The target is a DUF3168 domain-containing protein from Comamonadaceae.

Target sequence: MTQLSVSQQITAALGPIVAGRCYQRTFLQSGGKLPEWPAVRFVFVSASMAETICGDGGDDAADYRVQIDLANSRKAGEVKFQELRAQILAAMSALGPTFSWAGQSDTYDAETDTNRAQLDFMVYQSN

Starting minibinder sequence: SEEERNERNFQGAKENMKVFLGLSPSMKRSAIEAVEMLIAAASPEDRPRYRRVLEMYKEAFAQ

Backbone model:
């Protein structure tokens, strides 16, 4: 009856979208190599500096923020990138109130020639 | 209780859905496919909850 950890929930939700290329913290693999694209990575960031804790006891506070970083080859095209982003947003959103969407930003990484989207979710641990 | 957690999760998914209602029809189909993949990968105990979310997304996108 143990509920999946936040990391396990993210990996289970996003893995199918990116052919299992879902990594914690870094895209770098053994030997310093980058993965095939598309891939995602997720990073947990403490929310303590941007307190969301209500002053009545903290039951409603977000424990941290997770950043989902989608990368896909620029050559695969903008339409495919937007599809992947919509899929990630939908899958993460379906996990429920543990994950509250907080925003996104898009950019481009010249070193890897990839389109990038960062999707932020606030995470409330209710274990 | 598990029922209370499942209901909170459903209401949270409903709130999260608002942020992607403006997607194009093709992107909405892609979003639906992602939730279908989540259901296929889910444990038996989670599957009904995700199916409920899927139906909510389909209904919302049809509007």
């Amino acid at each position: 009856m143990t509920q999946l950890s936040v990391s396990q929930q993210i990996t289970a939700a996003l893995g199918p979208i990116v052919a299992g290329r879902c990594y914690q913290r870094t895209f770098l693999q053994s030997g310093g190599k980058l993965p095939e694209w598309p891939a995602v990575r997720f990073v947990f960031v403490s929310a303590s500096m941007a307190e969301t804790i209500c002053g009545d006891g903290g039951d409603d506070a977000a424990d941290y923020r997770v950043q989902i970083d989608l990368a896909n080859s620029r050559k695969a095209g903008e339409v495919k990138f937007q599809e992947l982003r919509a899929q990630i947003l939908a899958a993460m959103s379906a996990l429920g109130p543990t994950f509250s969407w907080a925003g996104q930003s898009d950019t481009y990484d010249a070193e890897t020639d990839t389109n990038r989207a960062q999707l932020d979710f606030m995470v409330y641990q209710s274990n | 209780s598990e029922e209370e957690r499942n209901e909170r999760n459903f209401q949270g998914a409903k709130e999260n859905m608002k942020v992607f209602l403006g997607l194009s029809p093709s992107m909405k189909r892609s979003a639906i496919e992602a939730v279908e993949m989540l259901i296929a990968a889910a444990s038996p105990e989670d599957r009904p909850r995700y199916r409920r979310v899927l139906e909510m997304y389909k209904e919302a996108f049809a509007q």

None of these binders has been made or tested, so every structure and binding effect described here is a computed prediction.

## Variant 1: M27E

In the binder's second helix, M27 rests against target Q82 and E83. How does changing M to E at position 27 affect the thermodynamic favourability of binding?

It is predicted to go up, and this variant becomes the parent sequence. E27 lies against target Q82 and A86. Binder S26 gains a hydrogen bond to target E83 and binder R8 meets target Y124, while binder F20 leaves target L89 and A90. A long acidic side chain probably suits this polar patch, which includes target R85.

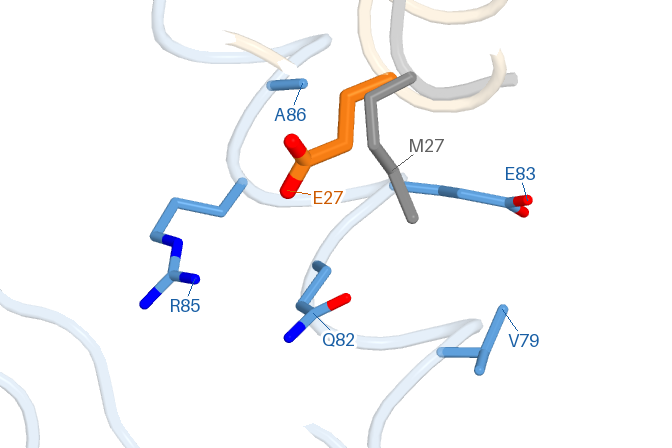
M to E at position 27, with the old side chain gray, the new one orange, and target residues including Q82, E83, R85 and A86 blue. Here and below, any dashes link polar atoms that lie close in one sampled model; some don't hold up in repeat predictions, and the text doesn't count them.

## Variant 2: R49W

R49, in the binder's third helix, hydrogen-bonds to the backbone of target L95. What does R to W at position 49 do to binding strength?

Predicted strength decreases sharply. The variant cannot be placed reliably on the target, perhaps because a rigid, bulky ring cannot reproduce arginine's flexible reach or its charge.

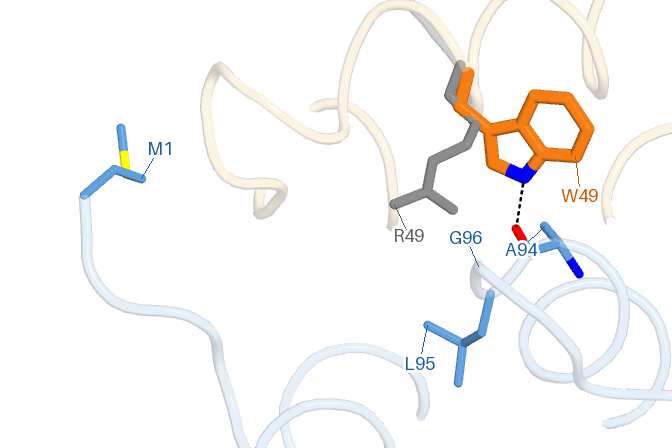
R to W at position 49, with target A94, L95 and G96.

## Variant 3: A31M

A31, in the binder's second helix, only grazes target A86, Q87 and A90. Does A to M at position 31 cost any binding?

Yes, much of the predicted binding is lost, and no dependable bound structure emerges. The helices may sit too close here to admit a long side chain.

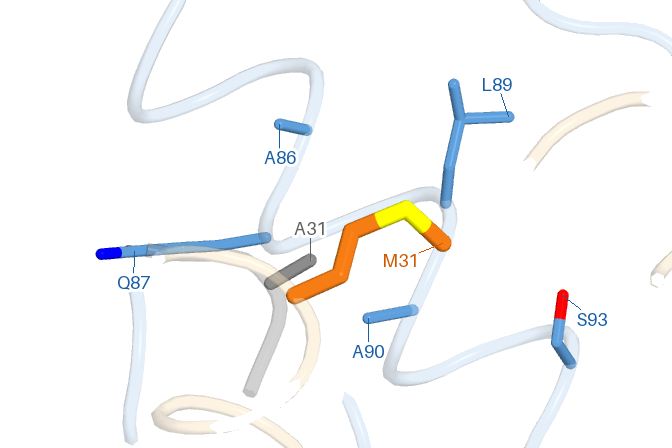
A to M at position 31, with target A86, Q87 and A90.

## Variant 4: E27F

Binder E27 contacts target Q82 and A86. Does E to F at position 27 improve binding, or is it a liability?

It is predicted to be a serious liability, leaving the binder's placement uncertain. Phenylalanine removes the charge and brings a large nonpolar ring, probably a poor match for these polar surroundings.

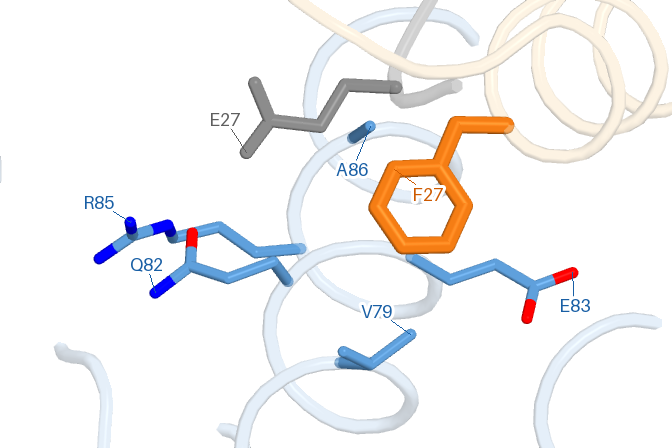
E to F at position 27, with target Q82, E83, R85 and A86.

## Variant 5: E27D

Changing E to D at position 27 shortens the side chain that meets target Q82 and A86. Does this variant bind more tightly than the parent sequence?

No, it is expected to bind far less tightly. D27 touches target A86 but no longer Q82, and hydrogen bonds disappear from binder S26 to target E83 and from binder N16 to the backbone of target W101. Negative charge seems insufficient without glutamate's length.

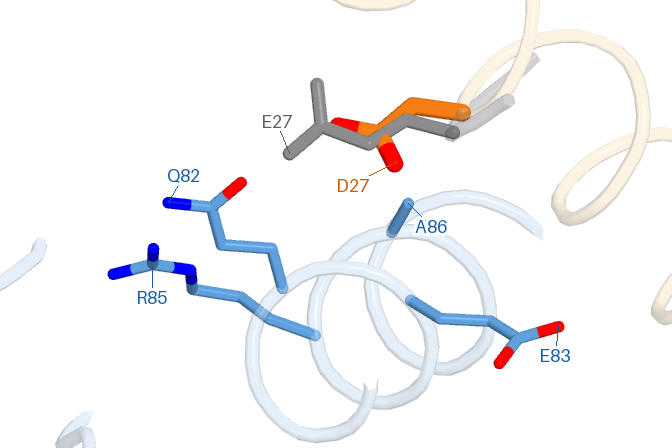
E to D at position 27, with target Q82, E83, R85 and A86.

## Variant 6: V19L

V19, in the binder's first helix, sits against target L89 and W101. How does V to L at position 19 affect the favourability of binding?

The computed favourability is essentially unaffected, and the parent sequence keeps valine. L19 retains target W101 but loses L89, and binder R8 parts from target Y124. Either branched hydrophobic side chain appears adequate here.

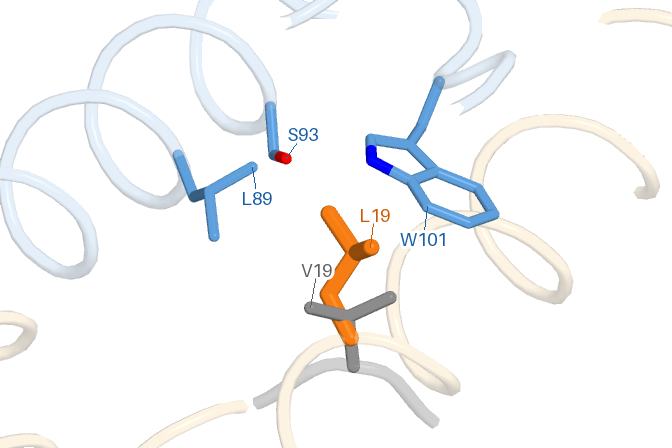
V to L at position 19, with target L89, S93 and W101.

## Variant 7: S30A

S30, in the binder's second helix, contacts target E83 and Q87, and its backbone hydrogen-bonds to Q87. What is the impact of S to A at position 30 on binding strength?

Predicted strength increases greatly, and A30 joins E27 in the parent sequence. Alanine keeps the same contacts, while binder N16 loses hydrogen bonds to the backbone of target F99 and W101, and binder V19 leaves target L89. These contacts do not explain the gain. Alanine's preference for helices may help, at least in this sequence.

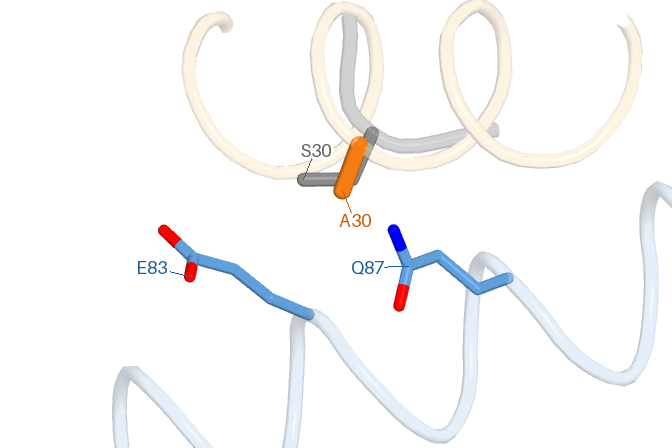
S to A at position 30, with target E83 and Q87.

## Variant 8: E27L

Binder E27 still lies against target Q82 and A86. Is there a binding cost to E to L at position 27?

Yes, the modelled loss is large. L27 touches target Q82 and E83, as the original methionine did. This suggests that nonpolar contact cannot substitute for glutamate's acidic tip.

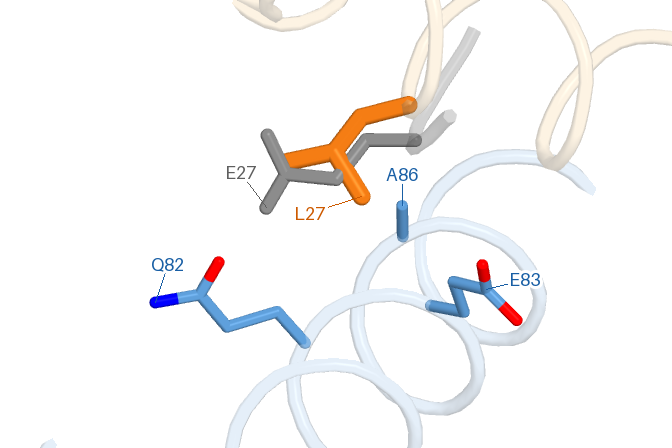
E to L at position 27, with target Q82, E83 and A86.

## Variant 9: R49E

Changing R to E at position 49 reverses the charge of the residue that hydrogen-bonds to the backbone of target L95. Is that an improvement or a liability?

It is a predicted liability. E49 makes no lasting contact with the target, probably because glutamate is shorter and cannot donate a hydrogen bond to a backbone carbonyl.

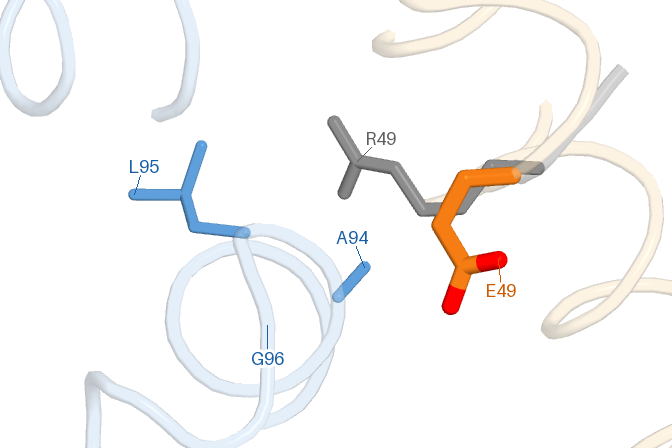
R to E at position 49, with target A94, L95 and G96.

## Variant 10: L23Y

L23, in the loop between the binder's first two helices, leans on target A86. Does L to Y at position 23 give tighter binding than the parent sequence?

No, predicted binding is much weaker, with no trustworthy arrangement of the complex. Tyrosine's long, stiff ring may not fit where the loop meets the target helix.

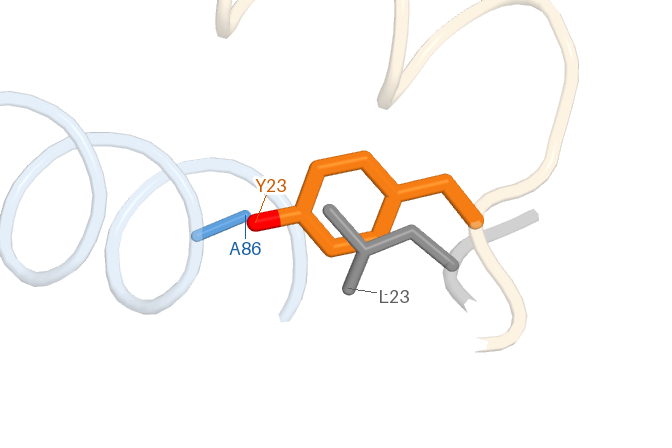
L to Y at position 23 near target A86, with the variant overlaid on the parent sequence's pose.

## Variant 11: A30I

Binder A30 touches target E83 and Q87, with a hydrogen bond from its backbone to Q87. How does the favourability of binding respond to A to I at position 30?

It is computed to fall steeply, and the binder finds no convincing position on the target. Isoleucine branches right beside the backbone and may crowd the closely spaced helices.

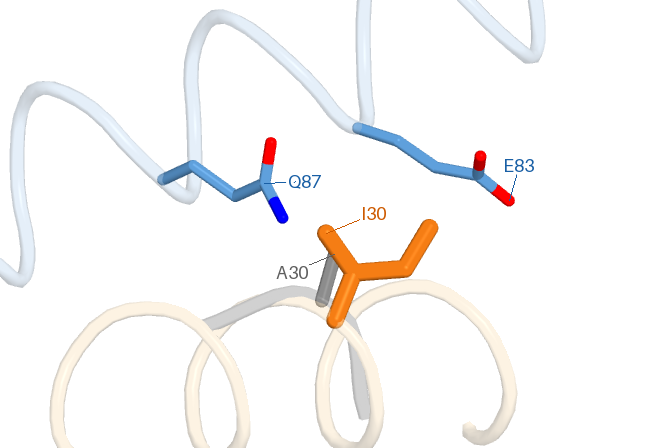
A to I at position 30 near target E83 and Q87, with the variant overlaid on the parent sequence's pose.

## Variant 12: Y57F

In the parent sequence, Y57 of the third helix just brushes target A90 and S93. What does Y to F at position 57 do to binding strength?

Predicted strength decreases. F57 settles against target A90, binder V19 gains target W101, and binder F20 gains target L89 and A90. Meanwhile, binder R8, L23 and E4 draw away from target Y124, A86 and D60, respectively. The missing hydroxyl may matter, since Y57 hydrogen-bonds to the backbone of target A94 in the starting design.

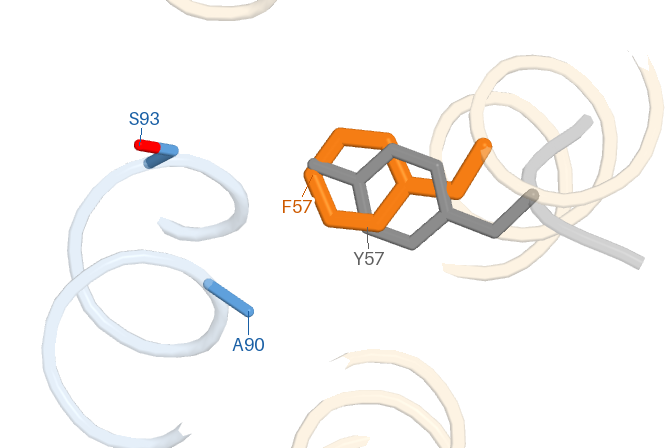
Y to F at position 57, with target A90 and S93.

## Variant 13: E2A

E2, near the binder's amino terminus, has no persistent contact with the target. Does E to A at position 2 cost anything?

Yes, predicted binding weakens. A2 makes no steady contact either, so the interface offers no explanation. An acidic residue may help stabilize the beginning of the first helix.

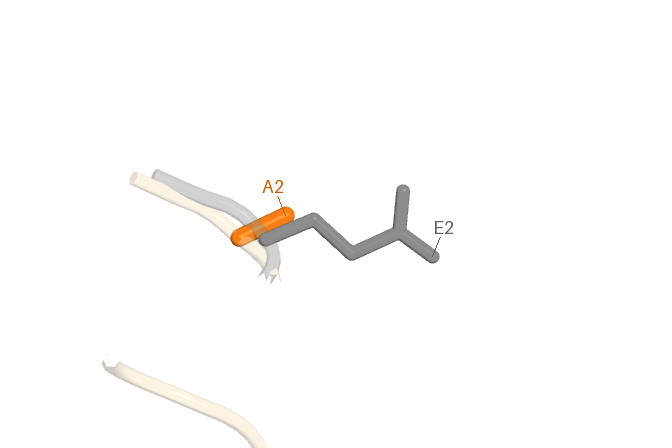
E to A at position 2, with the old binder overlaid on the new pose and no target residue near enough to draw.

## Variant 14: R8L

R8, in the binder's first helix, forms a salt bridge with target D60, rests on target Y124 and hydrogen-bonds to target N127. Does R to L at position 8 help binding or hinder it?

It is expected to hinder binding. L8 holds none of these contacts, and their loss probably outweighs any relief from binder E4 moving away from the similarly charged target D60.

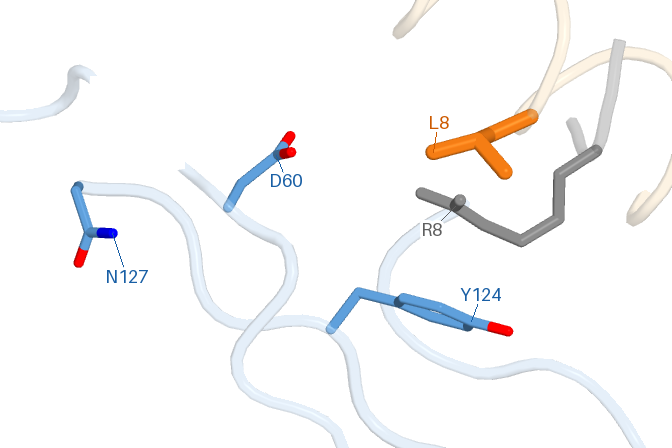
R to L at position 8, with target D60, Y124 and N127.

## Variant 15: E27D with A30

Binder E27 meets target Q82 and A86 in a parent sequence that now carries A30. Does E to D at position 27 tighten binding in this setting?

No, modelled binding is again far weaker. This time D27 touches both target residues, binder V19 gains target W101, and binder E4 moves away from target D60. These contacts do not account for the drop, though aspartate may position its charge less well.

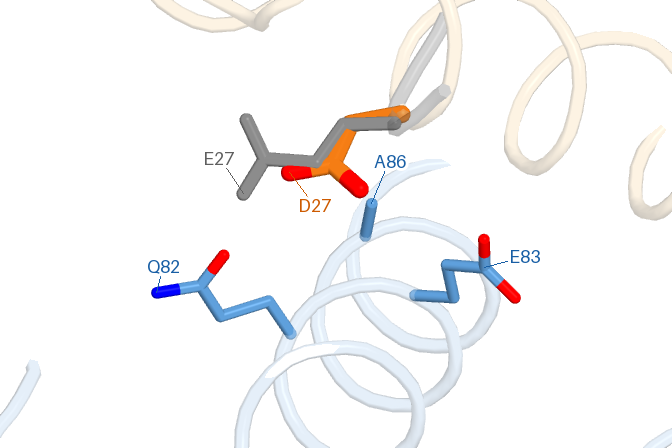
E to D at position 27, with target Q82, E83 and A86.

## Variant 16: R49L

Binder R49 hydrogen-bonds to the backbone of target L95. What happens to the favourability of binding with R to L at position 49?

It is predicted to drop a long way. The binder sits differently on the target, with L49 only skimming target P16. Losing arginine's long, positively charged side chain may remove support for the earlier orientation.

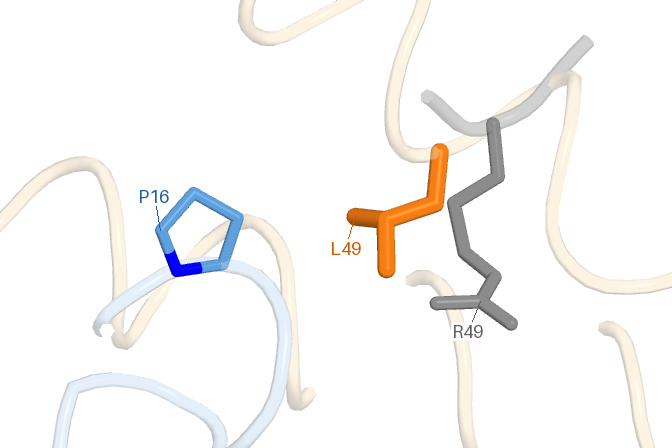
R to L at position 49 near target P16, with the old binder overlaid on the new pose.

## Variant 17: F20L

F20, in the binder's first helix, has no stable target contact in the parent sequence. What is the impact of F to L at position 20 on binding strength?

Predicted strength increases, and L20 enters the parent sequence. It nestles against target L89 and A90. Binder N16 regains its hydrogen bonds to the backbone of target F99 and W101, and binder V19 returns to target L89. In exchange, binder L38 leaves target A94, and binder R49 and Y50 lose target L95. The smaller side chain probably lets the first helix seat more snugly.

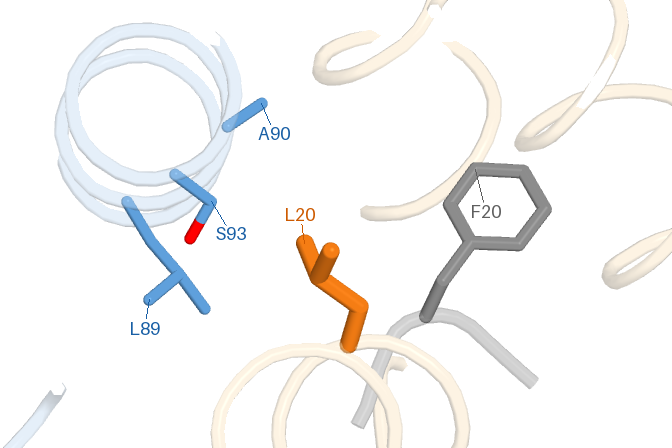
F to L at position 20, with target L89, A90 and S93.

## Variant 18: A30S

Binder A30 contacts target E83 and Q87, and its backbone hydrogen-bonds to Q87. With L20 present, does A to S at position 30 cost any binding?

No, predicted binding holds about level, and the parent sequence keeps alanine. Serine makes the same contacts, so alanine's earlier advantage seems to depend on the rest of the sequence.

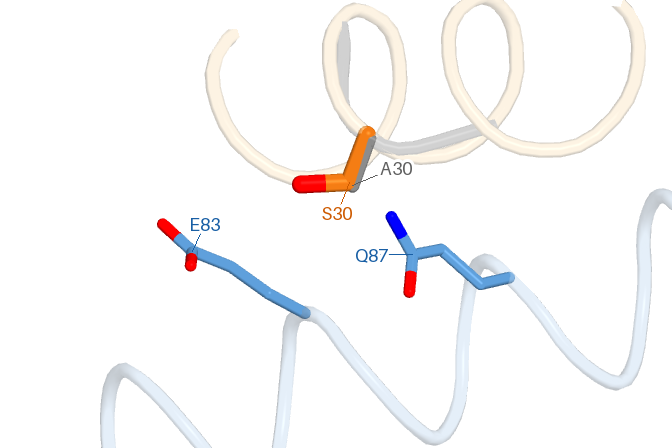
A to S at position 30, with target E83 and Q87.

## Which design ranks highest?

Variant 17 does, with predicted binding far better than that of the starting design. It combines F to L at position 20, M to E at position 27 and S to A at position 30.

Final sequence: SEEERNERNFQGAKENMKVLLGLSPSEKRAAIEAVEMLIAAASPEDRPRYRRVLEMYKEAFAQ

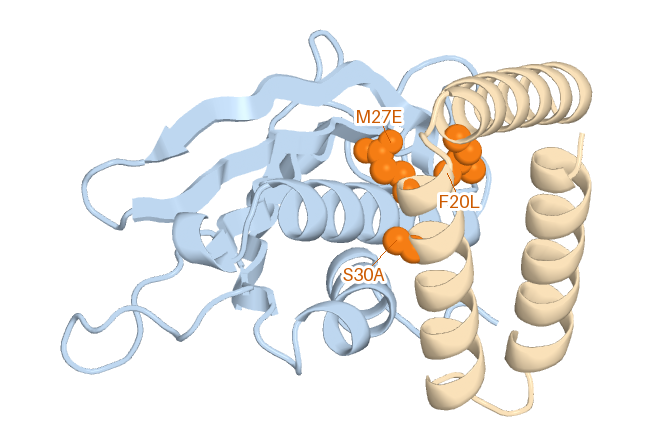
The final complex, with the target pale blue, the binder pale orange, and side chains that differ from the start as orange spheres.

## What does this target want from a binder?

The predictions favour compact hydrophobic side chains along the target helix that runs through A86, L89, A90 and A94. Binder V19, L20 and L23 cover much of this surface, with leucine also tolerated at position 19, and binder Y50 and V53 meet target A94. Binder A34, M37 and L38 extend the interface over target A13, P16 and I17. Small residues are preferred where the helices meet: alanine or, alongside L20, serine at position 30, and alanine at position 31.

Around this core, the predictions favour well-placed polar groups. Binder E27 forms a salt bridge with target R85 in the final model. Binder N16 hydrogen-bonds to the target backbone at F99 and W101, and binder Y57 does so at A90 and A94. Arginine is preferred at binder positions 8 and 49 and glutamate at position 2, although of these only R8 contacts the target in the final model.

The predictions argue against added bulk at binder positions 23, 30 and 31, a shorter or nonpolar side chain at position 27, and removal of the hydroxyl at position 57.